Scientist: The site on recombination protein RecR, from Leptospira borgpetersenii serovar Hardjo-bovis, mixes nonpolar side chains and exposed loop backbone with acidic and basic residues. A binder has to cover the greasy parts while satisfying the polar groups beside them.

The target is: MANHLLEEMVDALSSLPGIGRKSAFRISFHLLRLEQGHFNHFIHQLTNTKNKIKFCKRCGSYAETEICNICTSEKRDTHTFCVVEQPEDIFFIENTREFHGKYHVLNGVISPLEGIGPKDLRIKELLERIEPEQIKEVLVATNPTLEGDATADYLASQLKPLSVDVTRIAYGITVGGSIELADQYTLGRAIRSRLQL

The starting 81-residue minibinder is: DRRRLRRRLRRYLRYIDDPRFRRAVAEFFEAEVPPDIPDRLIEAFLLNANVAYRRLRRTGGPNITRVLEAIGIRKVLRRYQ

This is the structural model for those sequences.
């Protein structure tokens, strides 16, 4: 394809996670076919969100205001935190409707590969919230990776002296999955986390 | 200076629960790791190494080589050569 403008558009879209070159072409053609008013509205929504969204100064979530609605809610269990790696994890956990406490965003995990140590994460901020917010339980919801588990262990070590109950989100075989298809680490973790009936 | 690395490392080696593995890790760092490695990387490596060691222990006794592979330490160290 010798069209310079189209190639630049495709290259921009290809930079997005999960978007290969074939998909970037399809998206590009769709956008080019849009009626101008619809296209302008689409671009405006992206721009408006990017310009107006901010991070909650208390928990680090995506927020429209300086302190998010979750942090200010009196309807929630105000004594329980769920600690997550990234702000978007809050969206997925909220959608389950299984958690009714507050959140804290770390902005990553302890990772040698990424050069991230404990002091590069919002761990100090987490610890400073415990006493003023009278937190009694912290659910650590980092992913079940080597790095996520290392982060959870570190958090437990830092929270234990503060008389906080520290729990780890349970991971197991997916609903509808089979023992045969589970990798050895996942199956071993599921067995260790077995529940009494 | 390797003596300085050893002193800095001692502070973080407490992240390793098992004493024999802790010694093996200390020997590796003294022999293979550049003395100017940042403390934040030392912390990250040791915290991840402890988890990797615990995982592999359940499968019949880990060796340091398998732990080093699991935490990707050699890949990171190539960036400091």

Colleague: All structures and binding changes here are computed, not measured. Each mutant is built on and compared with the reference, the best design so far.

Scientist: Is L47V, in binder helix 3, likely to strengthen binding?

Colleague: No, it is predicted to be neutral. Leucine rests against target I110, P118 and Y154. The shorter valine trades P118 for A150, apparently an even exchange.

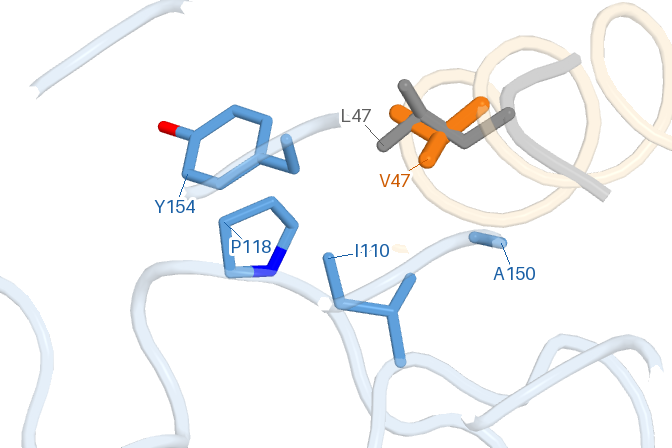
L47V near target I110, P118, A150 and Y154, with the old side chain gray, the new one orange and target residues blue. Throughout, dashed lines are the polar contacts of just the one model drawn; the text follows the consensus of the predictions, so the two can differ.

Scientist: If we introduce A70H, in helix 4, should the binder improve?

Colleague: No, expect no meaningful change. Histidine leans on target L146, which alanine only grazes, but contacts fade along binder helix 3, perhaps cancelling the gain.

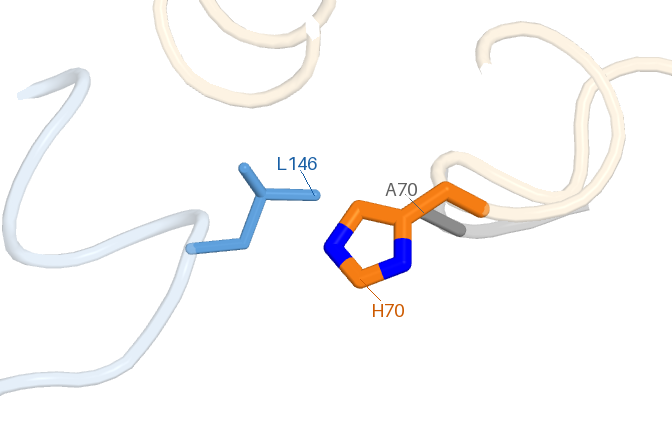
A70H beside target L146.

Scientist: Would R55S, in helix 3, count as affinity maturation?

Colleague: No, it erodes predicted affinity. Arginine forms a salt bridge with target D149, hydrogen-bonds to Y185 and the T145 backbone, and touches L146. Serine still touches Y185 and bonds to target R192, but gives up the rest. That network seems worth arginine's closeness to the positive target R189.

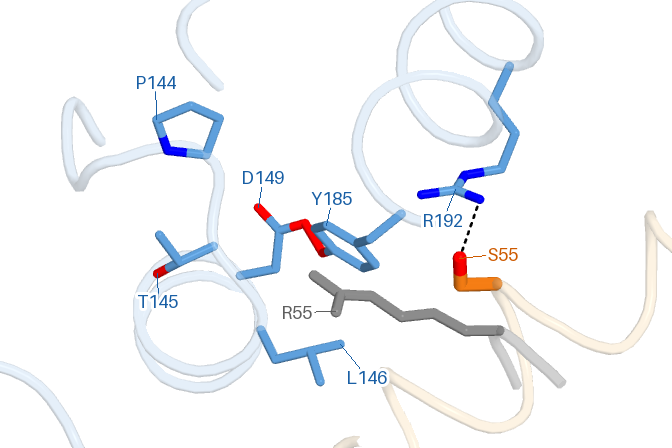
R55S among target T145, L146, D149, Y185 and R192.

Scientist: How would you characterise F45L, on the same helix?

Colleague: Neutral: modelled binding is essentially unaltered. Both side chains meet target P112, so an aromatic ring seems unnecessary.

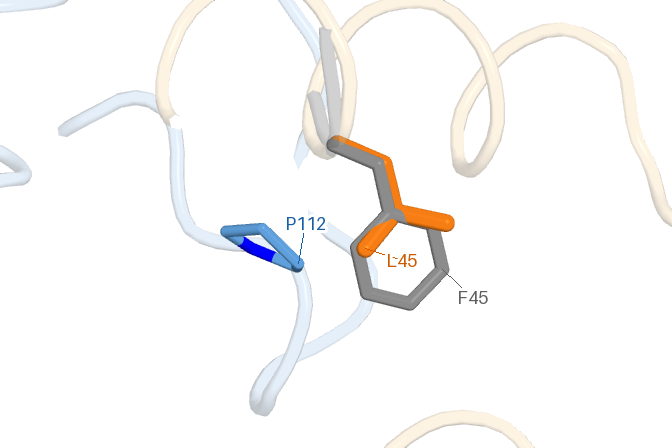
F45L beside target P112.

Scientist: Is the mutant combining Y15L, A44F, R58W and G72R predicted to strengthen or weaken binding?

Colleague: Predicted to weaken it greatly. In the reference, binder Y15, A44 and R58 meet target Y154, P112 and R192 respectively, while G72, in a binder loop, skims target L113. The mutant cannot be placed reliably. Phenylalanine may crowd a spot that suits alanine, but no single change can be blamed.

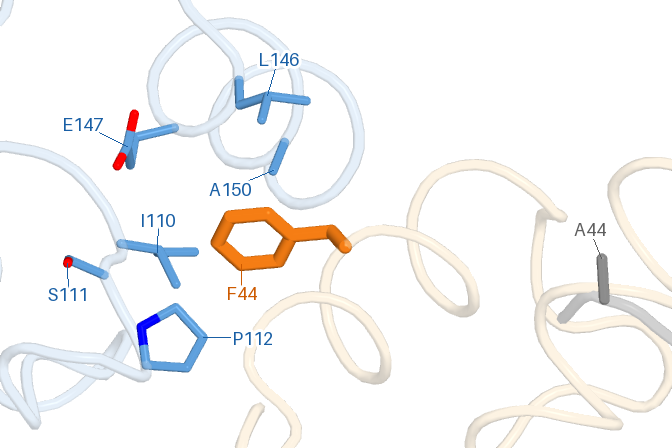
A44F with target I110, S111, P112, L146, E147 and A150.

Scientist: Is R55V likely to strengthen binding?

Colleague: No, predicted binding falls sharply, and no dependable bound arrangement emerges. Valine offers neither a charge for target D149 nor a side-chain hydrogen bond, which may be why it fares even worse than serine.

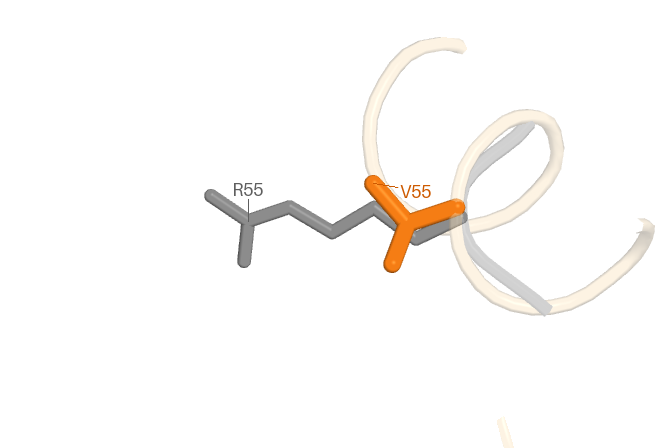
Close-up of R55V in the binder.

Scientist: Should we expect improvement from Y15V, in helix 1?

Colleague: No, expect a decline. Tyrosine lies against target Y154, and valine seems too short to reach it. A salt bridge appears between binder R40 and target D120 without making up the loss. The starting design is still the reference.

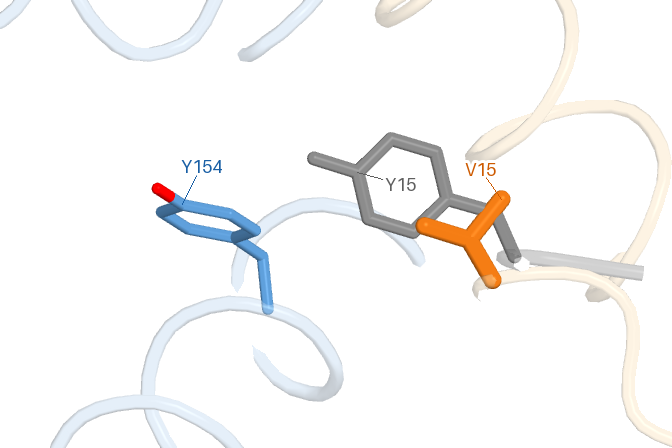
Y15V with target Y154.

Scientist: Would R40N, in helix 3, be an affinity-maturing change?

Colleague: Yes, predicted affinity rises greatly, and this mutant becomes the reference. Asparagine keeps arginine's hydrogen bond to the target G115 backbone and adds one to D120. A compact amide may serve both partners more easily than a long, flexible arginine, even without the positive charge.

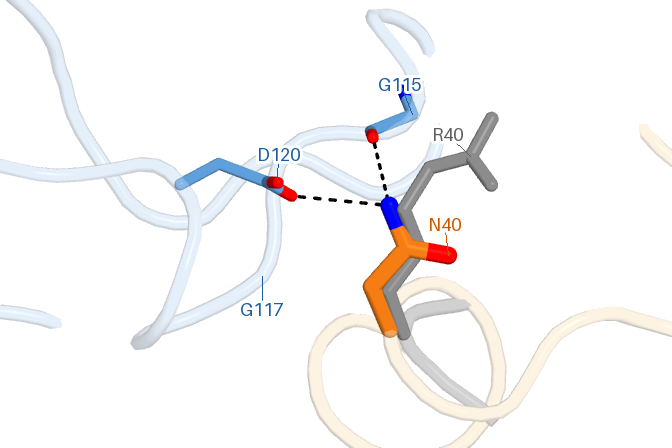
R40N near target G115, G117 and D120.

Scientist: What is the effect of R79W, in helix 5?

Colleague: Very unfavourable: computed binding suffers badly. Arginine hydrogen-bonds to the backbone of target L113, whereas tryptophan finds no lasting contact. Binder N40 also loses its bond to target G115, suggesting that the disturbance spreads.

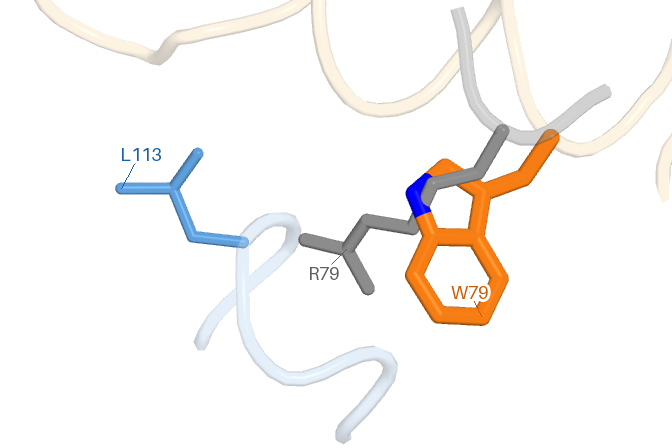
R79W with target L113.

Scientist: Is A24Q, in helix 2, predicted to strengthen or weaken binding?

Colleague: Predicted to strengthen it, so it joins N40 in the reference. Neither alanine nor glutamine stays in touch with the target. Target P112 gains binder I71 as a neighbour and loses binder F45, but the contacts don't really explain the improvement.

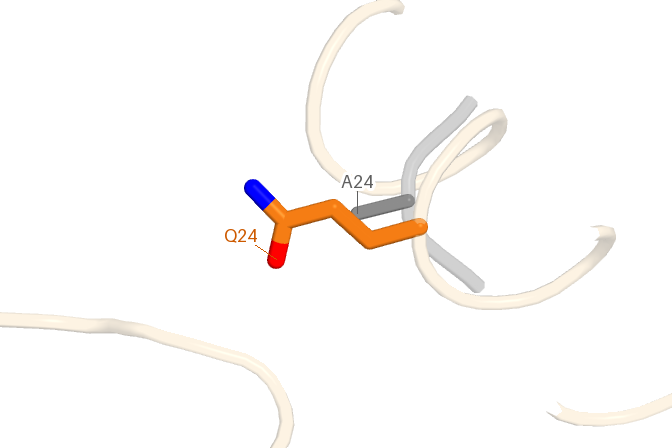
Close-up of A24Q, with no target residue near enough to draw.

Scientist: Is L41V, in helix 3, likely to tighten binding?

Colleague: No, it is modelled as about neutral and isn't kept. Valine only brushes target P112, where leucine sits closely. Binder F45 returns to that proline, possibly compensating, while binder R55 loses target Y185.

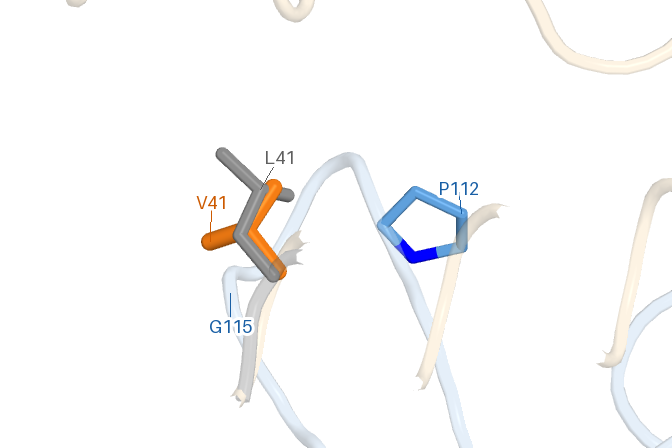
L41V near target P112 and G115.

Scientist: If we introduce R57A, also in helix 3, should the binder improve?

Colleague: No, expect little difference. Neither residue engages the target consistently, so this charge appears dispensable.

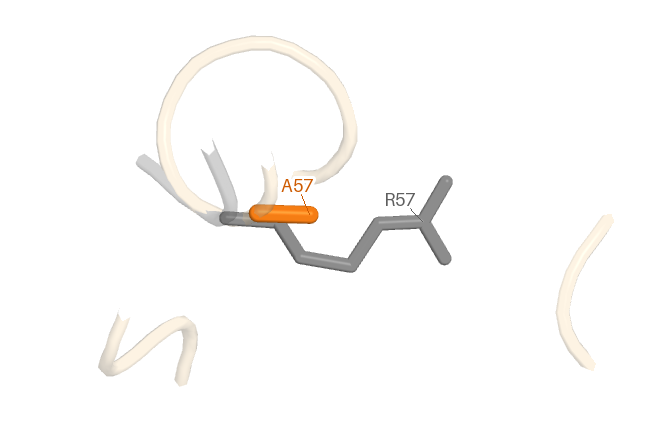
Close-up of R57A, with no target residue near enough to draw.

Scientist: Would N40S, R55N, R58W and V76I together mature affinity?

Colleague: No, they severely erode predicted affinity. Serine loses the hydrogen bonds to target G115 and D120. Asparagine at 55 bonds to target R192 but abandons D149, L146 and Y185. Tryptophan still touches R192, now without the charge repulsion, and isoleucine reaches target P112 as well as L113. The lost polar links are plausible causes, though the four effects can't be separated.

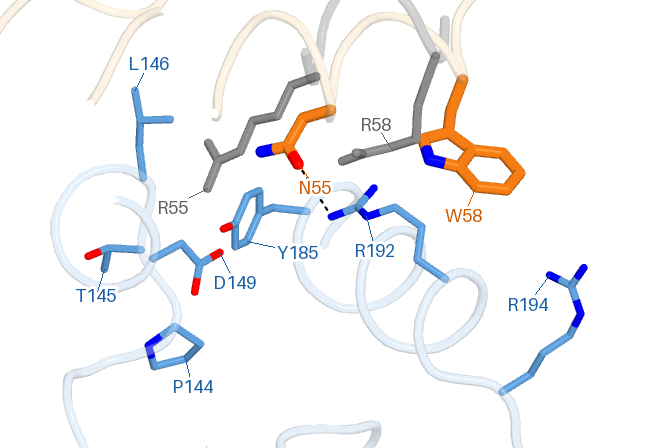
R55N and R58W with target L146, D149, Y185, R192 and R194.

Scientist: How would you characterise L41V, F45L, N48L and R79Q together?

Colleague: Mildly favourable: predicted binding improves slightly, and all four enter the reference. At 48, in helix 3, leucine gives up asparagine's hydrogen bond to the target I110 backbone, keeps P112 and E147, and adds L146 and A150. Glutamine at 79 preserves the bond to the target L113 backbone. Binder V41 eases away from target P112 as binder L45 settles against it. Wider nonpolar coverage at 48 may help, since L41V and F45L each look neutral alone, but no mutant isolates it.

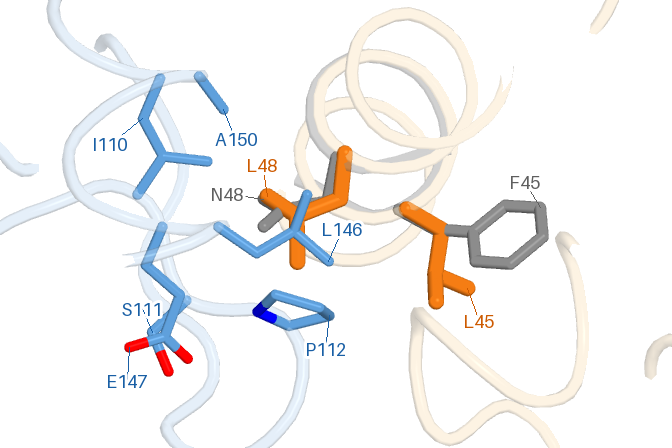
N48L and F45L with target I110, P112, L146, E147 and A150.

Scientist: Which design comes out best overall?

Colleague: The one carrying A24Q, R40N, L41V, F45L, N48L and R79Q. It is predicted to bind far better than the start, with a confidently modelled interface.

Its sequence is: DRRRLRRRLRRYLRYIDDPRFRRQVAEFFEAEVPPDIPDNVIEALLLLANVAYRRLRRTGGPNITRVLEAIGIRKVLRQYQ

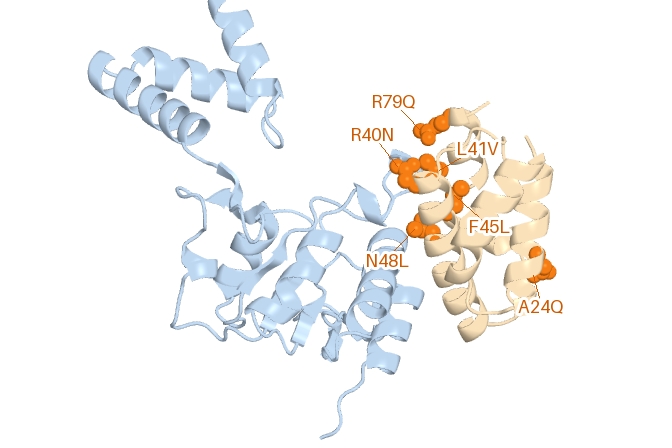
The whole final complex, with the target pale blue, the binder pale orange and side chains that differ from the start as orange spheres.

Scientist: So what does this target want from a binder?

Colleague: The predictions favour a nonpolar centre flanked by polar anchors, mostly on helix 3. Small or medium hydrophobic side chains at binder positions 44, 45, 47, 48 and 51 cover target I110, P112, L146 and A150, with some latitude at 45 and 47.

Around that centre, they favour asparagine at 40 for target G115 and D120, arginine at 55 for target D149 and Y185, tyrosine at 15 for target Y154, and a flexible hydrogen-bond donor at 79, arginine or glutamine, for the target L113 backbone. Binder R54 pairs with target D153, though no change tests it, and glutamine at 24 helps for unclear reasons.

They argue against shortening binder 55 or 15 and against tryptophan at 79. Bulk at 44 or 58 is suspect too, but only on the evidence of combined changes.